Target, a bacterial acylphosphatase: MSRIMARVSGIVQGVGFRYFVIRKATAYGLRGYVRNCFDGDVEVEAEGDKLMLEQLIEDLGRGPICAKVKNVETEWFDDEKGYRTFTLET

Starting nanobody (VHH), numbered sequentially along the chain: QVQLVESGGGLVQAGGSLRLSCAASGSIENVNLWGWYRQAPGKQRELVAAIINGGRKLYADSVKGRFTLSRDNAKNTVYLQMNSLKPEDTAVYYCNVRASGSYWGQGTQVTVSS

This is the structural model for those sequences.
Amino acid sequence: MSRIMARVSGIVQGVGFRYFVIRKATAYGLRGYVRNCFDGDVEVEAEGDKLMLEQLIEDLGRGPICAKVKNVETEWFDDEKGYRTFTLET
Amino acid sequence: QVQLVESGGGLVQAGGSLRLSCAASGSIENVNLWGWYRQAPGKQRELVAAIINGGRKLYADSVKGRFTLSRDNAKNTVYLQMNSLKPEDTAVYYCNVRASGSYWGQGTQVTVSS
């Protein structure tokens, strides 16, 4: 059981990034959220299988076709917060 | 609905091999993940190996180089070739498909004696 907090920078808002993340996370059976930050970054918190979290981080580095990802800063945790689904936050 | 039937488990000595099969009945469309979990007594279920959308194969670090995942589309079946088995591989192995829903098999016991 693992959890990550990721901060994605670059051209990542207004390019379908949050919906890209929801689709990937849901497909991998991960739980958590994605939201836009004031500074133009995207924040992702996800929990579940470590192998699937590693794959999600790789996907975050690509993003959807219109995104230009500069950096994905990730912190790992050994616990879960107990999210039931993966949601879009405002 | 998808039904999954696992087979190929059993008792084997350390260093031995087993091949697990997961046959799906019914139509499988838009598969996001097809793979194997395992659960040892008193432990949480863990993902061992999976084929994800696009055909990429993922393996847990504990099994890399020893286990090989393959898919036969004609037979609607996924195989897990398990080589160089260790006592710590002892668990019930569950097949899982994630598509429009999440489907699980009943599990097959793998026991590795020292």
């Amino acid at each position: 059981m693992s959890r990550i907090m990721a901060r994605v920078s670059g051209i990542v808002q207004g390019v379908g990034f949050r919906y890209f993340v929801i689709r990937k996370a849901t497909a991998y059976g991960l739980r958590g959220y994605v939201r836009n930050c004031f500074d133009g970054d995207v924040e992702v918190e996800a929990e579940g299988d470590k192998l699937m979290l590693e794959q999600l981080i790789e996907d975050l580095g690509r993003g959807p076709i219109c995104a230009k990802v500069k950096n994905v800063e990730t912190e790992w945790f050994d616990d879960e917060k107990g999210y039931r689904t993966f949601t879009l936050e405002t | 609905q998808v039904q999954l039937v696992e087979s190929g488990g059993g008792l084997v000595q350390a260093g031995g091999s087993l091949r697990l099969s997961c046959a799906a009945s019914g139509s499988i469309e838009n598969v996001n993940l097809w793979g194997w979990y395992r659960q040892a007594p008193g432990k949480q279920r863990e993902l061992v190996a999976a084929i994800i959308n696009g055909g990429r194969k993922l393996y847990a670090d504990s099994v890399k180089g020893r286990f090989t995942l393959s898919r036969d589309n004609a037979k609607n079946t996924v195989y897990l070739q398990m080589n160089s088995l260790k006592p710590e591989d002892t668990a019930v192995y569950y097949c899982n498909v994630r598509a429009s829903g999440s489907y699980w098999g009943q599990g097959t016991q793998v026991t590795v004696s020292s």

All structures and mutational effects were inferred from computational predictions of the interface, not measured.

## Candidate 1

E29->S + R56->K + K57->I changed one CDR1 and two CDR2 residues. Only R56 had steady target contact, forming a salt bridge with E58 near the like-charged R62. Upon mutation, the complex was predicted to form about as readily, and the starting design remained the current lead. K56 kept the bridge and hydrogen-bonded to target Q55, but framework Y37 lost its packing against target D49, so gains and losses may have cancelled.

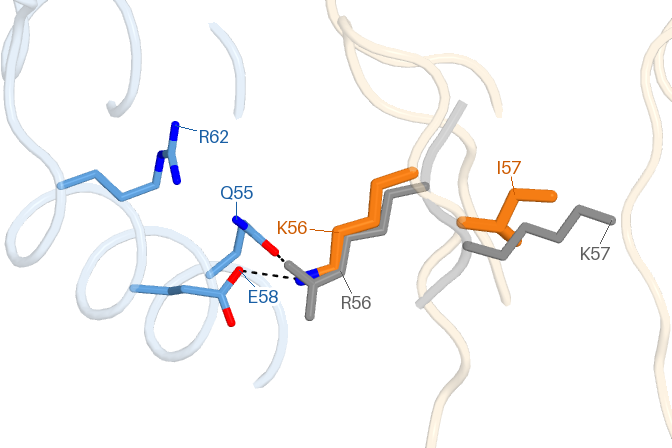
R56->K and K57->I near target Q55, E58 and R62, with old side chains gray, new ones orange and target residues blue. Throughout, dashed lines are the polar contacts of just the one model drawn; the discussion ignores those that don't recur across predictions.

## Candidate 2

N32->W + L33->Y + L58->F placed aromatics in CDR1 and CDR2. N32 had rested against target A27, L33 against M52, and L58 against L51 and Q55. In terms of predicted binding, this was a large step backward. No reliable complex emerged, possibly because the rings crowded the target's helices.

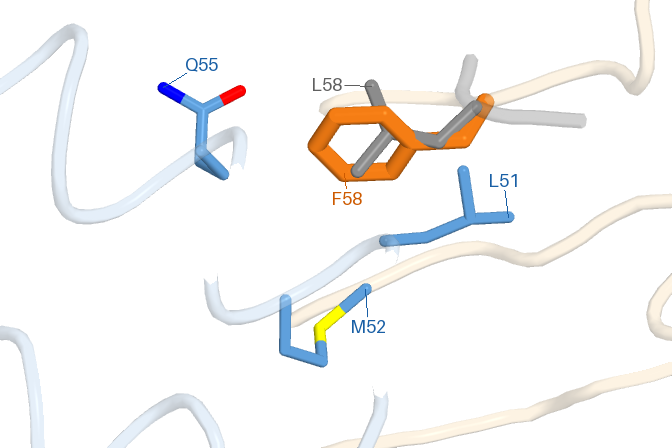
L58->F beside target L51, M52 and Q55.

## Candidate 3

L58->F alone replaced the leucine lying against target L51 and Q55. It greatly weakened predicted binding, and the nanobody could not be placed with confidence. This mutation was therefore enough for a loss like candidate 2's, suggesting that the site suited a branched aliphatic chain better than a flat ring.

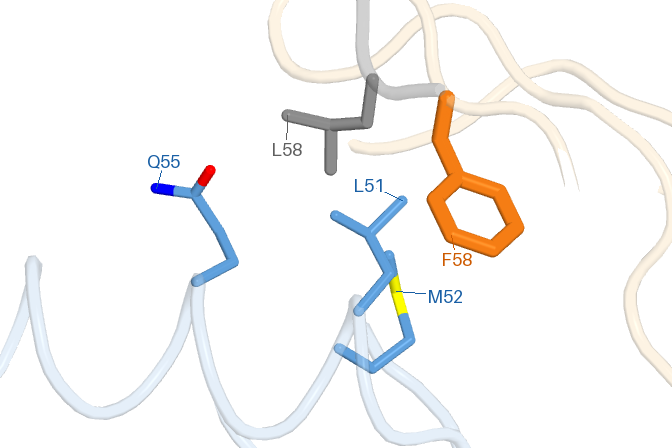
L58->F with target L51, M52 and Q55.

## Candidate 4

L33->S + R56->F + Y59->L altered the residues touching target M52, bridging to E58 and grazing L51, respectively. With these in place, predicted binding fell sharply and the orientation became uncertain. Loss of hydrophobic contact at binder position 33 or of positive charge at 56 could each have contributed.

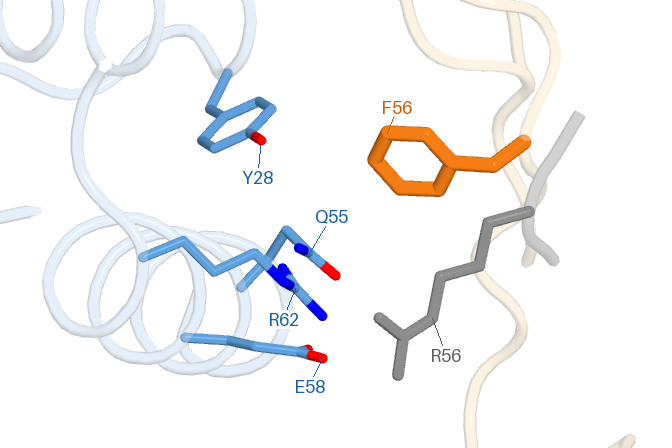
R56->F near target Y28, Q55, E58 and R62.

## Candidate 5

I52->D + L58->Y + Y59->F was confined to CDR2, where I52 had met target Q55, L58 had met L51 and Q55, and Y59 had brushed L51. Binding dropped steeply, per the model, with no dependable arrangement. The ring at binder position 58 was a likely cause given candidate 3, although burying an aspartate may also have been costly.

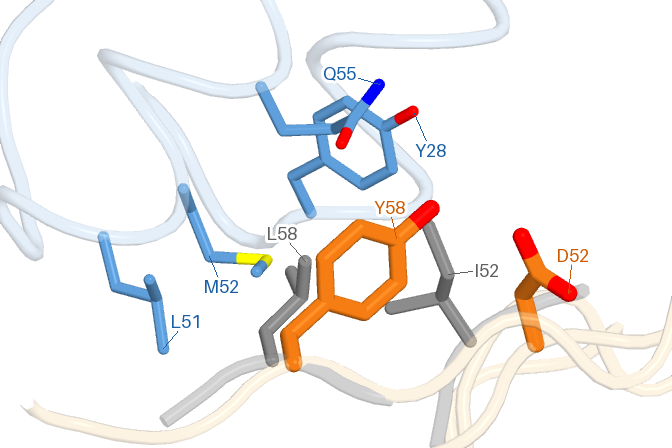
L58->Y and I52->D near target Y28, L51, M52 and Q55.

## Candidate 6

I28->L + N32->D + R98->I spanned CDR1 and CDR3. I28 had no persistent target contact, while N32 touched A27 and R98 lay against the loop residue G29. Upon mutation, the complex was predicted to form far less readily. Its geometry was unresolved, and the loss could not be assigned to one mutation.

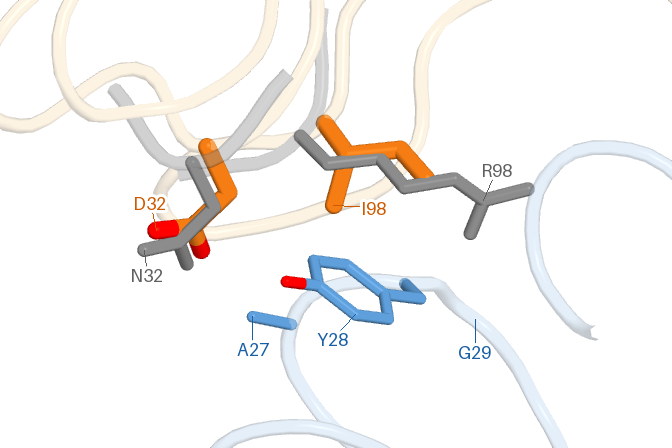
R98->I and N32->D near target A27, Y28 and G29.

## Candidate 7

N32->Q + R56->E + R98->L changed the partners of target A27, E58 and G29, respectively. For predicted binding, this was a major setback, again without a credible complex. Binder E56 would probably repel target E58, although the other mutations may have shared responsibility.

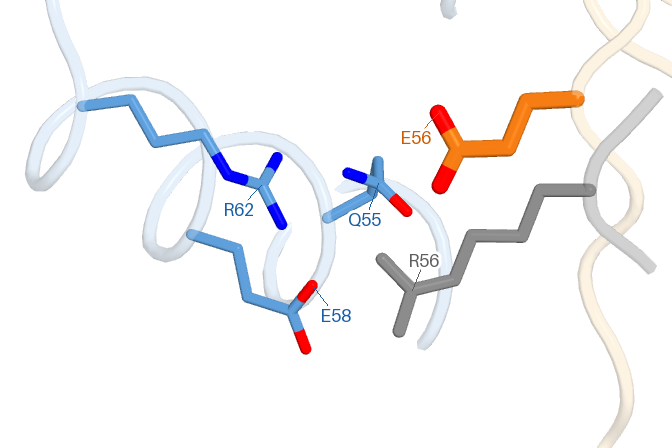
R56->E near target Q55, E58 and R62.

## Candidate 8

N32->T put a beta-branched residue in place of the asparagine touching target A27. The mutation weakened predicted binding and left the nanobody's placement uncertain. No contacts were available to explain the loss.

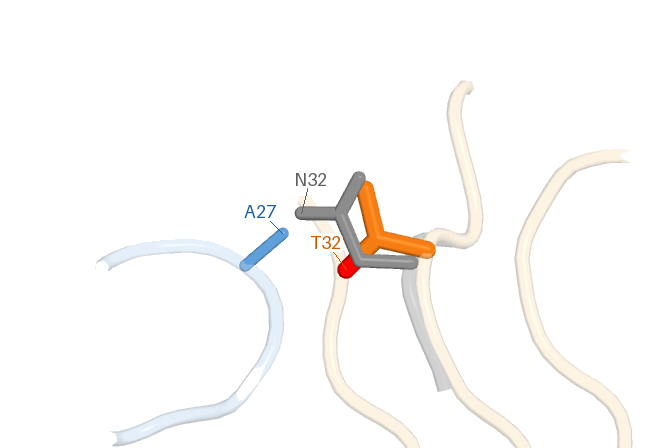
N32->T beside target A27.

## Candidate 9

R56->K alone exchanged the arginine that bridged to target E58 and lay near R62. With lysine in place, predicted binding rose, and this candidate became the current lead. K56 retained the salt bridge, added a hydrogen bond to target Q55 and avoided the close approach to R62, plausibly keeping the attraction with less repulsion. The other mutations in candidate 1 had apparently offset this benefit.

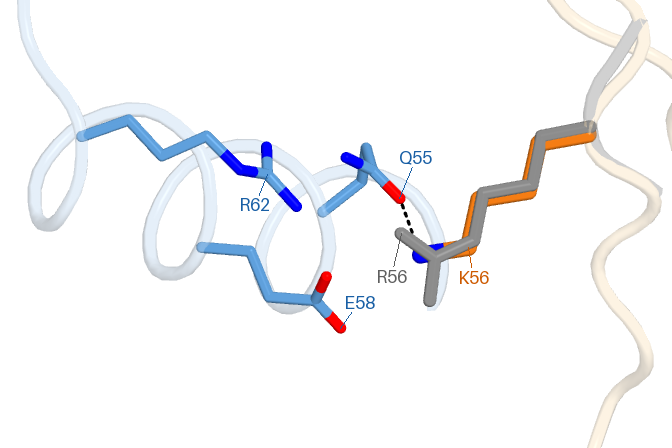
R56->K with target Q55, E58 and R62.

## Candidate 10

N32->D introduced a negative charge where asparagine had touched target A27. Binding dropped, per the model. D32 still touched A27, but binder Y37 no longer nestled against target D49, suggesting a small shift of the interface.

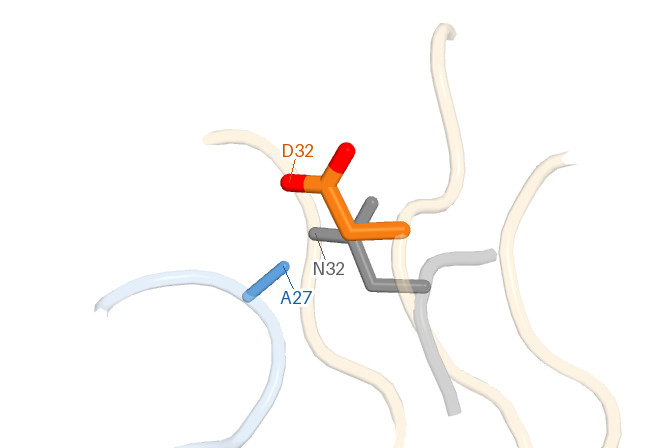
N32->D beside target A27.

## Candidate 11

N32->D + L33->K + G54->S replaced the CDR1 residues against target A27 and M52, together with a CDR2 glycine lacking steady contact. Upon mutation, the complex was predicted to form more readily, and all three were carried into the current lead. D32 stayed against A27 and S54 remained uninvolved, while K33 kept the M52 contact and gained a salt bridge with target D49. Because N32->D alone had been unfavorable, that bridge was a plausible source of the gain, although L33->K was not tested separately.

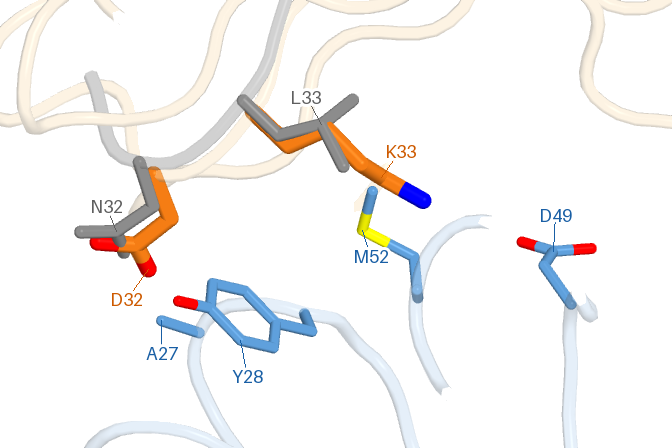
L33->K and N32->D near target A27, Y28, D49 and M52.

## Candidate 12

D32->T replaced the aspartate resting on target A27. In terms of predicted binding, this was neither a clear gain nor a loss, and D32 was retained. T32 kept the contact and hydrogen-bonded to the A27 backbone. Threonine had been unfavorable in candidate 8, so its effect apparently depended on the surrounding residues.

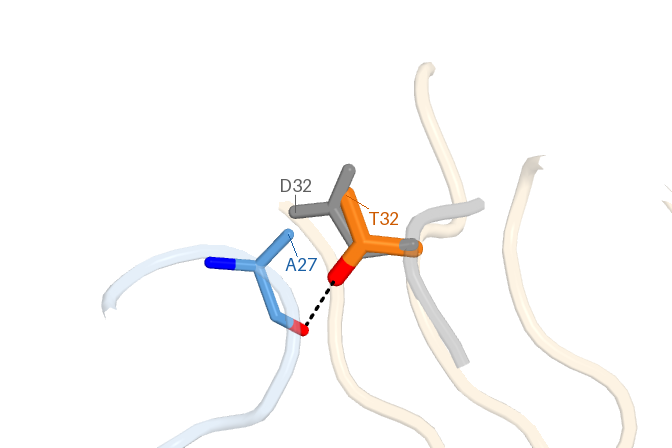
D32->T beside target A27.

## Candidate 13

D32->E + Y59->Q + R98->N changed all three CDRs. D32 had touched target A27, Y59 had grazed L51, and R98 had lain against G29 while hydrogen-bonding to the T26 backbone. The mutations markedly weakened predicted binding. E32 formed salt bridges with target R23 and K24, and N98 moved to A27, hydrogen-bonding to its backbone. However, target D49 lost its bridge to binder K33 and all its interactions with Y37. The new contacts seemingly came at the cost of more valuable ones.

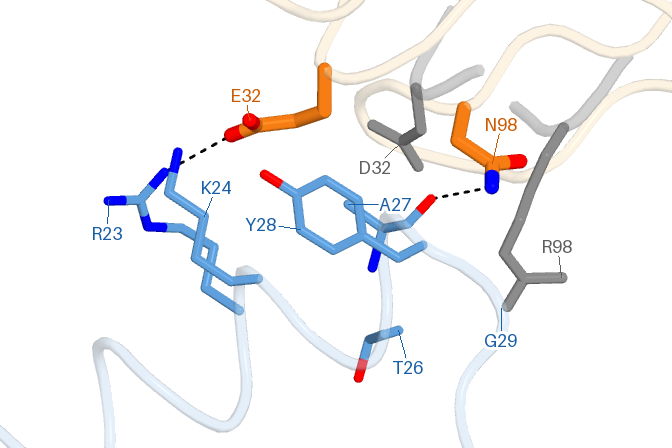
R98->N and D32->E near target R23, K24, T26, A27, Y28 and G29.

## Candidate 14

K33->V + R98->K + S100->G altered CDR1 and CDR3. K33 had engaged target D49 and M52, R98 had engaged T26 and G29, and S100 had no stable partner. With these in place, predicted binding rose, and all three entered the current lead. V33 sat against target Y28 and M52, K98 lay along Y28 and G29, and G100 made no lasting contact. The D49 salt bridge and T26 hydrogen bond disappeared, as did the contacts of binder I52 with target Y28 and M52. Closer packing of V33 and K98 around Y28 may have outweighed these losses, but no mutation was isolated.

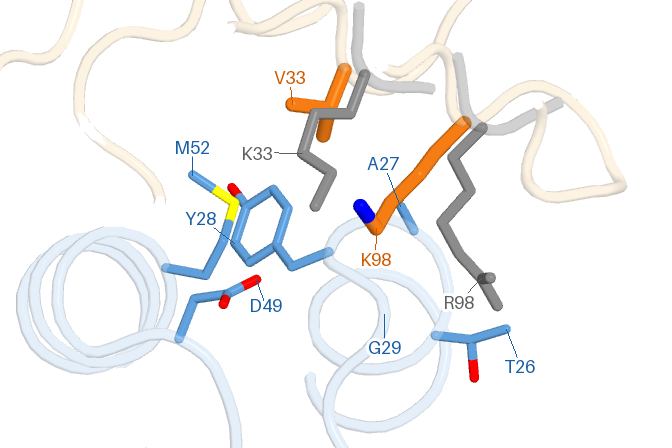
R98->K and K33->V near target T26, A27, Y28, G29, D49 and M52.

## Candidate 15

L58->W enlarged the CDR2 residue lying against target L51 and Q55. Binding dropped severely, per the model, and no trustworthy complex was obtained. As with phenylalanine and tyrosine, the ring was probably too bulky for this helical surface.

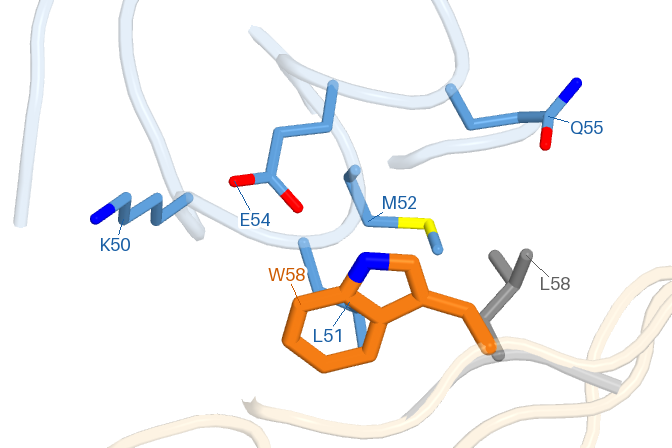
L58->W, overlaid on the earlier design's pose, near target K50, L51, M52, E54 and Q55.

## Candidate 16

Y59->L replaced the CDR2 tyrosine that only skimmed target L51. Upon mutation, the complex was predicted to form about as readily, and Y59 was kept. L59 was equally peripheral, suggesting that this mutation had contributed little to the loss in candidate 4.

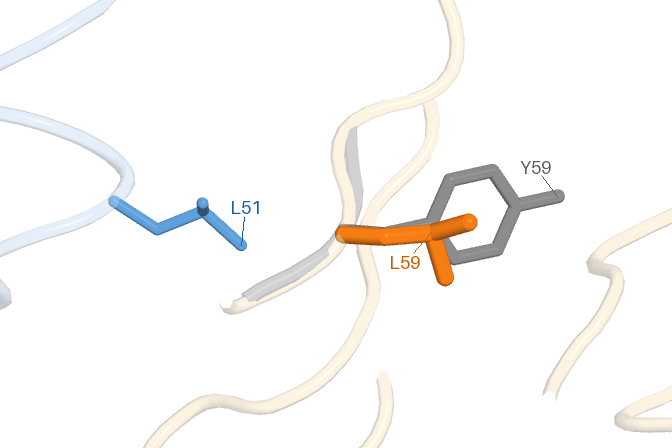
Y59->L beside target L51.

## Final design and target preferences

Candidate 14 was the best overall, with a confidently modelled interface and far better predicted binding than the start. It carried N32->D + L33->V + G54->S + R56->K + R98->K + S100->G.

Final sequence: QVQLVESGGGLVQAGGSLRLSCAASGSIENVDVWGWYRQAPGKQRELVAAIINSGKKLYADSVKGRFTLSRDNAKNTVYLQMNSLKPEDTAVYYCNVKAGGSYWGQGTQVTVSS

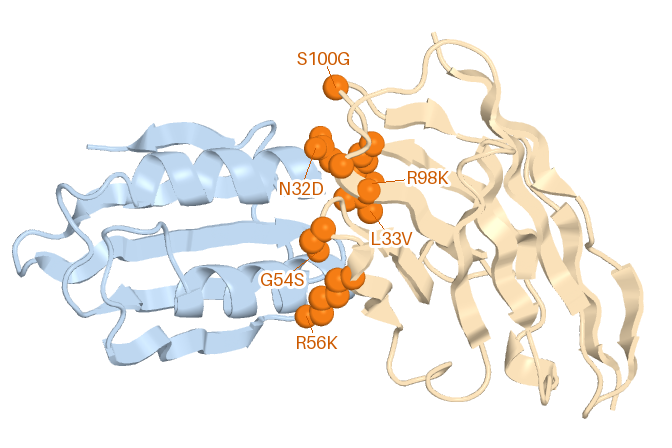
The final complex, with the target pale blue, the binder pale orange and side chains differing from the start as orange spheres.

The predictions favored aliphatic contacts with the target's helices: binder V33 against Y28 and M52, I52 against Q55, and L58 against L51 and Q55. Lysine was preferred at binder position 56, pairing with target E58 and Q55, while a long, basic side chain at 98 lay along G29 in every lead. Position 32 accepted aspartate or threonine against target A27, depending on context, and position 59 tolerated leucine.

The unmutated framework also contributed, with Y37 hydrogen-bonding to target D49, L47 contacting D49, L51 and M52, and Q44 reaching the M1 backbone. The predictions argued most clearly against aromatics at binder position 58. Removing the positive charge at 56 or 98 also accompanied large predicted losses, though always alongside other mutations, and no candidate that loosened the contact between binder Y37 and target D49 improved on the current lead.